User: How can a binder cover a greasy patch on a Fido domain-containing protein from Agaricomycetes while accommodating the charges and exposed backbone beside it?

The target is: MATQRITAAFVRTLNQQVTGTAGLVVKPNELQSALSRPLWKQTYAPDATPAQLAASLAFGIFQNHPFMDGNKRTAFWTANEYLKDIRGTGFIAGMPHNTSSEWAMQVIHSAHADVATGAMDEAGLSEVYEQALKR

The starting minibinder is: SEVAEMKKEALRLMDILFSLYDSASPEKRNQIEFNIMMLFATFVLPNDDAPSSSSSSGGDDADYSPEDKALFEKALRESRALIKEIKAILAAQ

This is the structural model for those sequences.
Amino acid sequence: MATQRITAAFVRTLNQQVTGTAGLVVKPNELQSALSRPLWKQTYAPDATPAQLAASLAFGIFQNHPFMDGNKRTAFWTANEYLKDIRGTGFIAGMPHNTSSEWAMQVIHSAHADVATGAMDEAGLSEVYEQALKR
Amino acid sequence: SEVAEMKKEALRLMDILFSLYDSASPEKRNQIEFNIMMLFATFVLPNDDAPSSSSSSGGDDADYSPEDKALFEKALRESRALIKEIKAILAAQ
């Protein structure tokens, strides 16, 4: 499910925050394509979970590489904001209270690095997001 | 190294922010999330683009620009300020 708040302009502001730059979108059509992925996923898989939809969105940003810099950080933050819109809470509120926040954040970071290198596919990223949202 | 010490501090501040989350108001929860996202950025190399071959390490001072270090320092300062503010609010209950 796409949300009205998660626009290309909004995602650019997240990129600006994590890079400290103007957040230049070097591939604007590819950014829009990534942002459309949750809607397409829900159309073809109507039982997709919030984690699966968020992972499709983040995977699209990784694959399409629409920004000059900070694509990994932007993909994660965009997925977090998307989850807040569609389920009420993102990764931070969804993580188990008695699980080390450092460990959970490192698992997500490692998964995103593996997506960027091609070592992890969208299904794998979805599983990581499911585990991070068990709270 | 200086960056390595900033990353240790970022981890410490993130743990504190996570511990305060459930006690905070909805507005403060949003601020906690923002600060955790900025602290998380300290773990990702500044040049984290997909074609970058330097994605293996984030702890070497020689690889970080003054601008990257300033971003990290700002994130640490803002997180400390937020923690202080939330603790003061909770103590006044």

Model: It starts with its second helix against target F76, W77 and I92, its first helix near target S101, and a loop beside target D69 to K72. All structures and binding effects here are computed, and only experiments could confirm them.

User: Call the best binder so far the template, with every substitution made on it. Is L11Y/V44K/D48R expected to enhance or reduce affinity?

Model: It is expected to reduce it sharply. In the template, L11 touches target E102, V44 meets target R73 and H109, and D48 hydrogen-bonds to the target backbone at G70 and N71. The variant cannot be placed reliably, so repulsion between its new positive charges and target K72 and R73 is only a possibility.

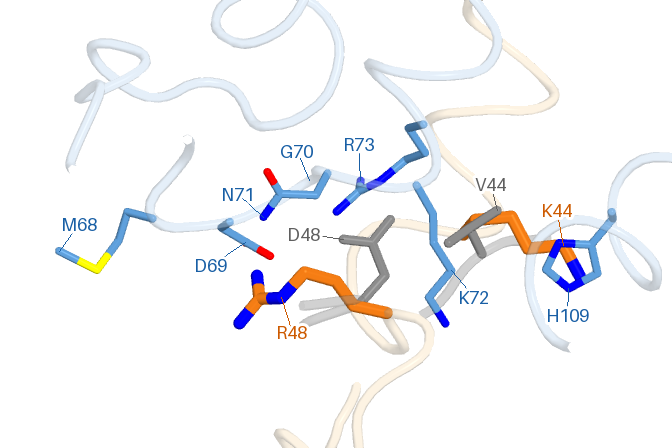
D48R and V44K are overlaid on the earlier pose near target G70, K72 and R73, with old side chains gray, new ones orange and target residues blue. Dashes in these pictures mark polar contacts in a single prediction; the description keeps to bonds found in a majority of the models.

User: Is A41L/V44G worse at binding than the template?

Model: No, it is predicted to be better, and becomes the template. Where A41 meets only target R73, leucine also reaches F76 and W77. G44 gives up side-chain packing but makes a backbone hydrogen bond to target H109, and binder D68 gains a salt bridge to target R73. Covering the aromatic rings plausibly helps, though neither substitution is tested alone.

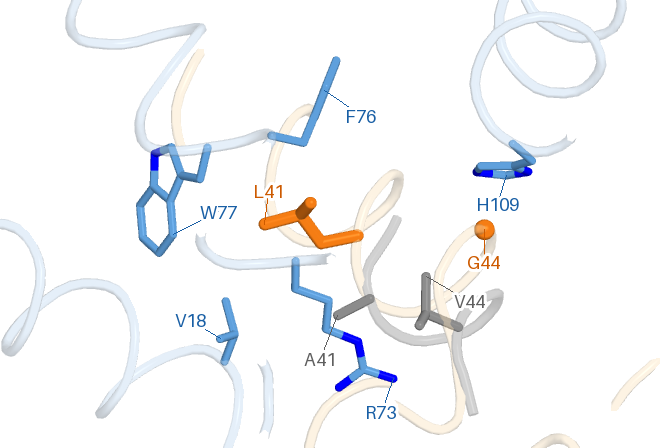
A41L and V44G are shown with target R73, F76, W77 and H109.

User: Tell me if T42L compromises binding.

Model: It doesn't; predicted binding strengthens, and L42 is carried forward. Threonine and leucine both merely graze target R73 from the second helix, so the contacts do not explain the gain.

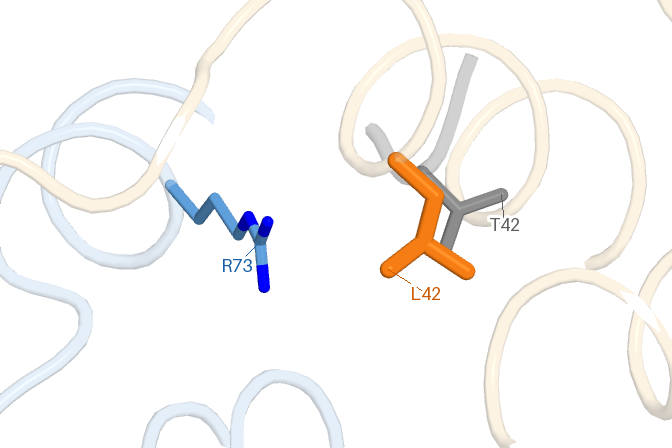
T42L is shown beside target R73.

User: What does E33M/F34Y do to affinity?

Model: It lowers predicted affinity greatly. On the second helix, M33 keeps contact with target I92 and adds A93, but loses glutamate's salt bridge to target K84. Y34 stays against target W77 and hydrogen-bonds to Q17. Either substitution could be responsible.

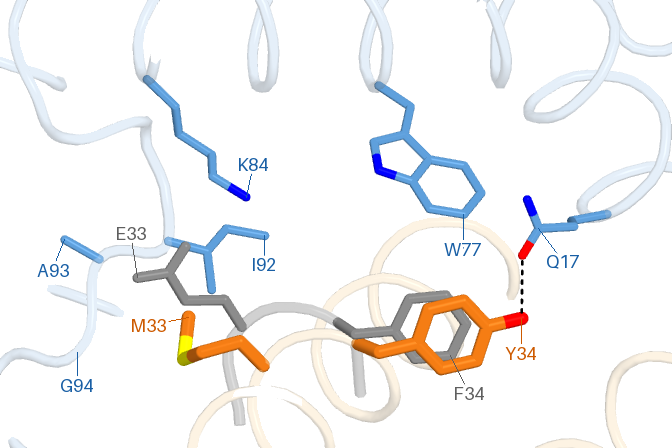
E33M and F34Y are shown with target Q17, W77, K84 and I92.

User: Will Y21I/L71I let the binder engage more strongly?

Model: No, about as strongly in the prediction, so the template stays. On the first helix, I21 trades tyrosine's packing against target A93 for a glancing contact with I92. On the third, I71 meets target T19 just as leucine does.

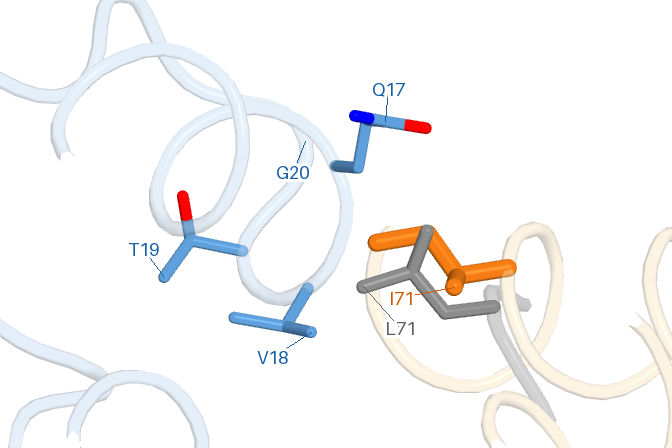
L71I is shown near target V18 and T19.

User: In what direction, if any, would F40M move binding?

Model: Predicted binding stays put, and F40 remains. Methionine keeps the ring's contacts with target F76, M105 and I108 and adds A104, suggesting that a flexible hydrophobic chain can replace an aromatic one here.

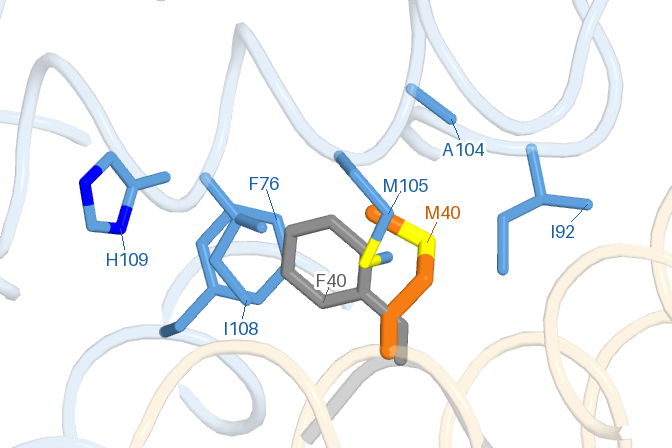
F40M is shown among target F76, A104, M105 and I108.

User: Should F40L/F43L/D68Q enhance or reduce affinity?

Model: It is expected to reduce it. L40 touches target A104 and M105 but loses F76 and I108, while L43 still meets target M105. On the third helix, neutral Q68 forfeits the salt bridge to target R73. Lost packing and lost charge pairing could both contribute.

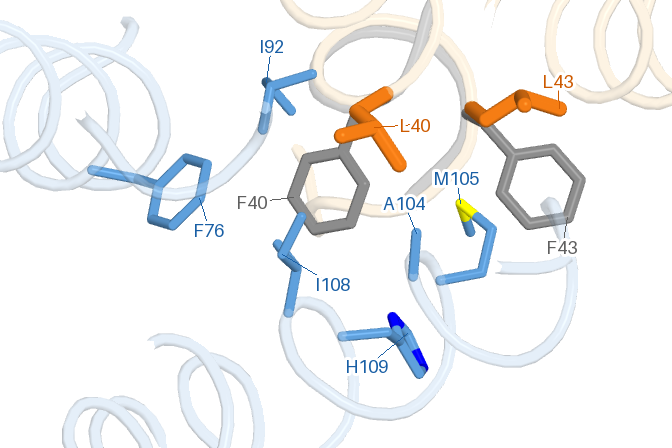
F40L and F43L are shown with target F76, M105 and I108.

User: Does M37L/F40W bind worse than the template?

Model: Yes, far worse by prediction. L37 keeps target F76 and W77 but loses methionine's reach to N80. W40 adds target F91, I92 and A104 to phenylalanine's contacts. Touching more need not mean fitting better, and the larger ring may crowd the patch.

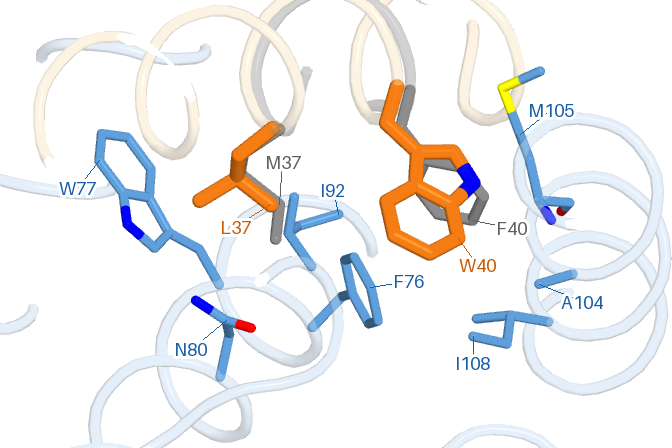
F40W and M37L are shown with target F76, W77, N80 and I92.

User: Tell me whether F18I/M37W/D49K compromises binding.

Model: Yes, modelled binding is severely compromised. I18 loses most of phenylalanine's packing against target I92, M95 and S101. In the loop, K49 loses aspartate's hydrogen bonds to target H65 and the D69 backbone. W37 extends to target F91 and I92, but its bulk either fails to compensate or adds to the damage.

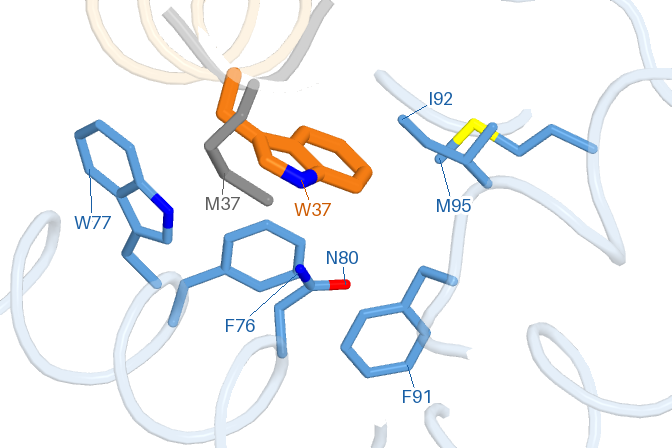
M37W is shown among target F76, W77, F91 and I92.

User: How does L42A/F43A/D49N affect affinity?

Model: Predicted affinity holds steady, and the template is unchanged. A42 loses a marginal contact with target R73, while A43 still touches target M105. N49 removes a negative charge beside target D69 and hydrogen-bonds to target D69, N71 and the M68 backbone. That relief might offset the trimmed side chains.

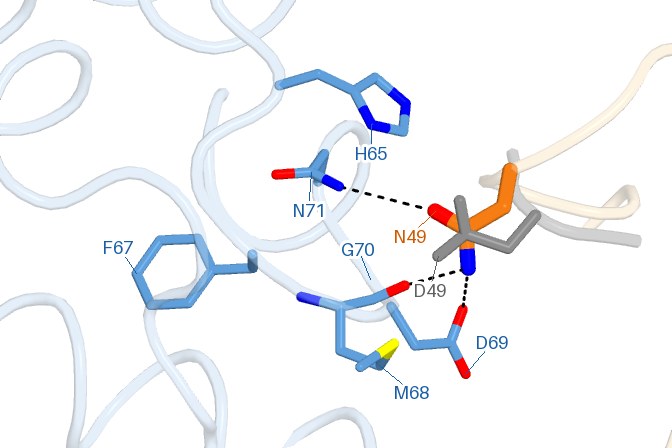
D49N is shown beside target M68, D69 and N71.

User: Will L42V/D68E make the binder hold on more strongly?

Model: No, less strongly, according to the prediction. V42 no longer brushes target R73. E68 keeps the salt bridge to that arginine but brings its charge near target D69. The binder also shifts, and its L41 leaves target F76, so both repulsion and poorer packing are plausible.

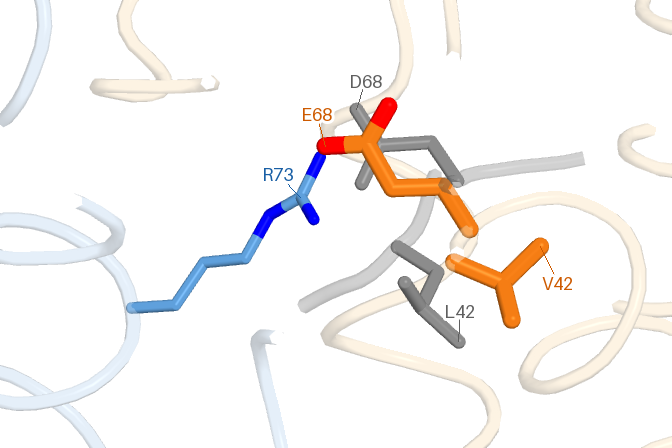
D68E and L42V are shown with target R73.

User: Which way, if any, would E33Y move binding?

Model: Downward, as computed. Tyrosine replaces the salt bridge to target K84 with packing there and hydrogen bonds to target W77, N80 and E81. Elsewhere, binder D15 loses its hydrogen bond to target S101, and binder L45 leaves target K72 and H112. Accommodating the ring may unsettle distant contacts.

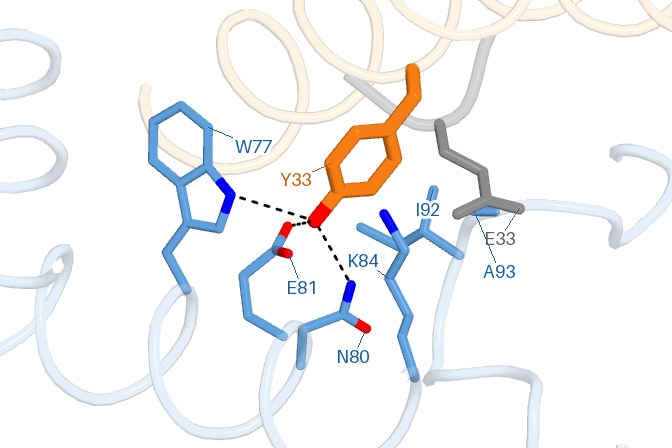
E33Y is shown with target W77, N80, E81 and K84.

User: Is F34I expected to be affinity-enhancing or affinity-reducing?

Model: It is expected to be neither, so F34 stays. Both side chains rest against target W77, suggesting that this contact does not require a ring from the binder.

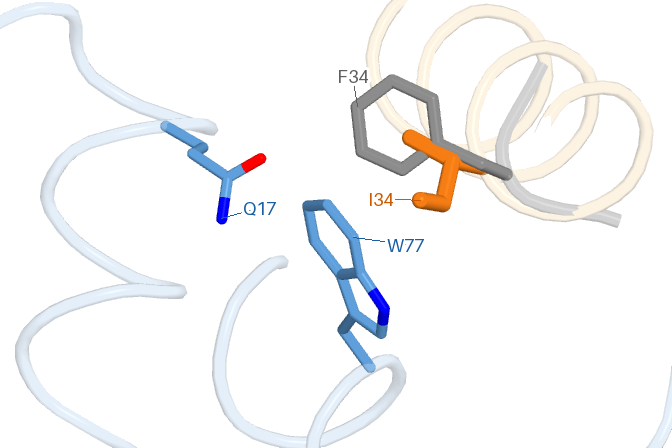
F34I is shown beside target Q17 and W77.

User: Is the L41Y/F43Y variant a worse binder than the template?

Model: Yes, it is predicted to be much worse. Y41 keeps target R73 but loses leucine's contacts with F76 and W77. Y43 leaves target M105 and only skims Q106. These hydroxyl-bearing rings may suit the nonpolar surfaces poorly, though their effects cannot be separated.

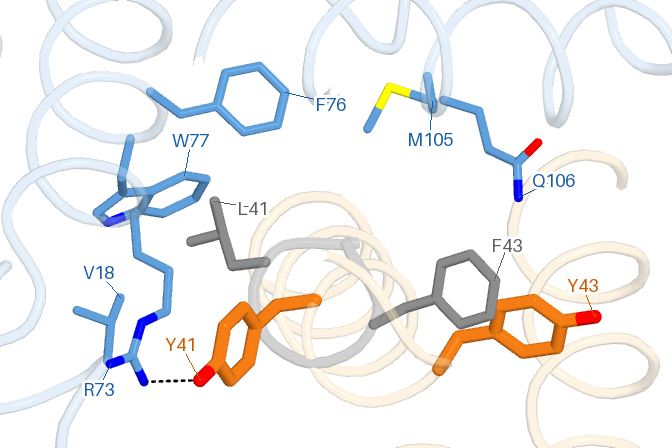
L41Y and F43Y are shown with target R73, F76, W77 and M105.

User: Tell me if F40M/L45F/D49N weakens binding.

Model: It doesn't; it strengthens predicted binding, and this variant becomes the template. In the loop, F45 keeps leucine's contacts with target K72, R73 and H112 and adds F76 and I108. M40 exchanges target I108 for A104, and N49 hydrogen-bonds to the target M68 backbone without repelling D69. Since F40M alone is neutral, the loop substitutions are likely contributors, although all three may cooperate.

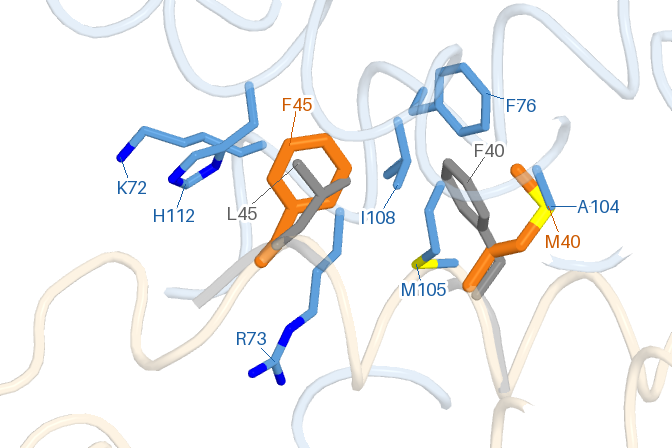
L45F and F40M are shown with target F76, I108 and H112.

User: What does M14R/F18L/E33K do to affinity?

Model: It lowers computed affinity drastically. In the template, M14 lies against target S101 and M105, F18 nestles among target M95, W103 and their neighbors, and E33 meets target I92 and A93. The variant has no dependable placement, so charge in a packed spot, a lost ring and repulsion from target K84 remain conjectures.

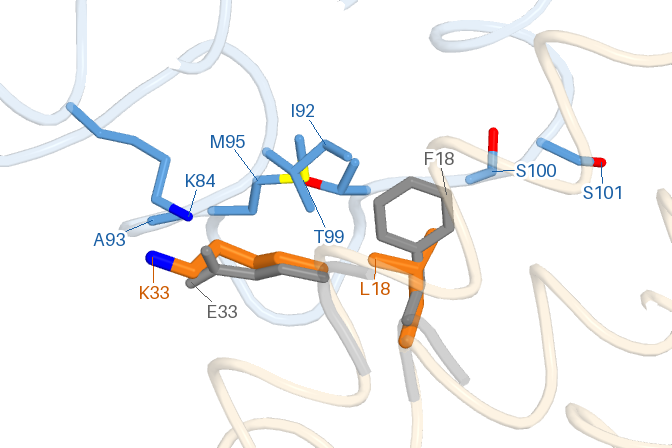
F18L and E33K are overlaid on the earlier pose near target K84, I92 and M95.

User: Will G44W/N49I let the binder engage more strongly?

Model: No, it is predicted to engage less strongly. Where glycine makes little contact, W44 lies against target M105, Q106 and H109. I49 loses asparagine's hydrogen bond to the target M68 backbone and most contact with D69. A nonpolar side chain probably suits that backbone poorly, though tryptophan may also carry a cost.

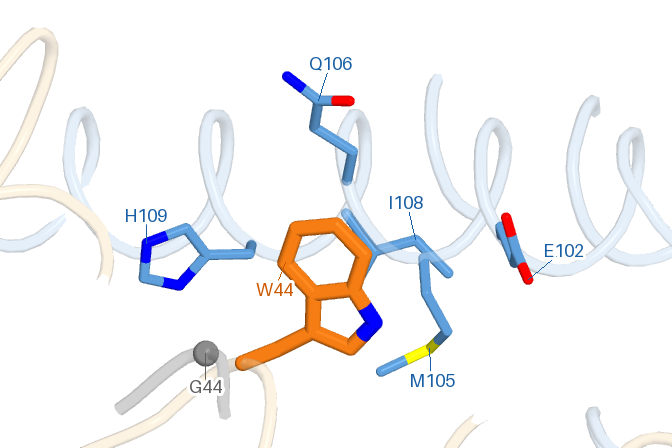
G44W is shown with target M105, Q106 and H109.

User: In what direction, if any, would L11A/E33N/L71R move binding?

Model: Steeply downward in the prediction. The template's L11 covers target S101 and M105, its E33 meets target I92 and A93, and its L71 touches target T19. Shortening two side chains and charging the third could loosen these contacts, but the variant's position is too uncertain to tell.

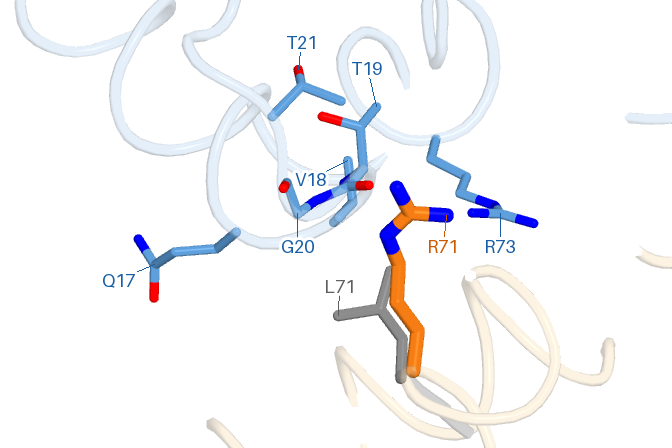
L71R is overlaid on the earlier pose near target T19 and R73.

User: Which design comes out best overall?

Model: The one carrying F40M/A41L/T42L/V44G/L45F/D49N, which is predicted to bind far better than the start and has a confidently modelled interface.

Its sequence is: SEVAEMKKEALRLMDILFSLYDSASPEKRNQIEFNIMMLMLLFGFPNDNAPSSSSSSGGDDADYSPEDKALFEKALRESRALIKEIKAILAAQ

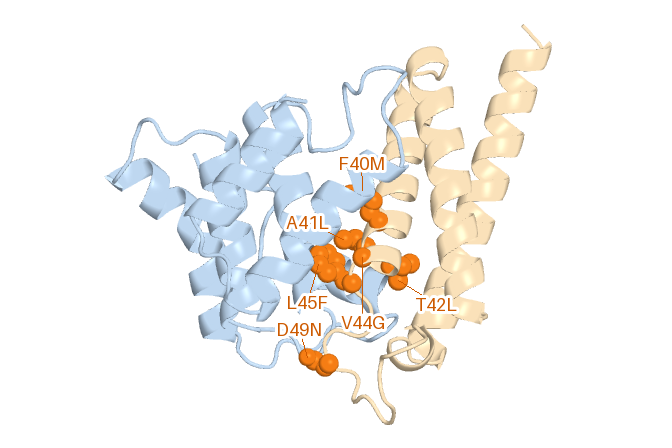
The final complex is shown with the target pale blue, the binder pale orange and side chains that differ from the start as orange spheres.

User: What does this target want from a binder?

Model: The predictions favor well-fitted hydrophobic side chains over target F76, W77, M105 and I108, supplied by binder M37, methionine or phenylalanine at 40, L41 and F45, with glycine at 44. Binder position 34 accepts phenylalanine or isoleucine, and leucine beats threonine at 42 for unclear reasons. Binder L11, M14 and F18 cover a second patch around target S101.

At the polar edge, they favor binder D48 and N49 hydrogen-bonding to the target's loop backbone, and binder D68 pairing with target R73. Binder E33 is best kept, although its salt bridge is absent from the best design.

They disfavor variants that add positive charges, put tryptophan at binder position 37, 40 or 44, put tyrosine at 33 or 41, or remove the ring at 18. Apart from E33Y, those warnings come from combined substitutions, so the individual culprits remain uncertain.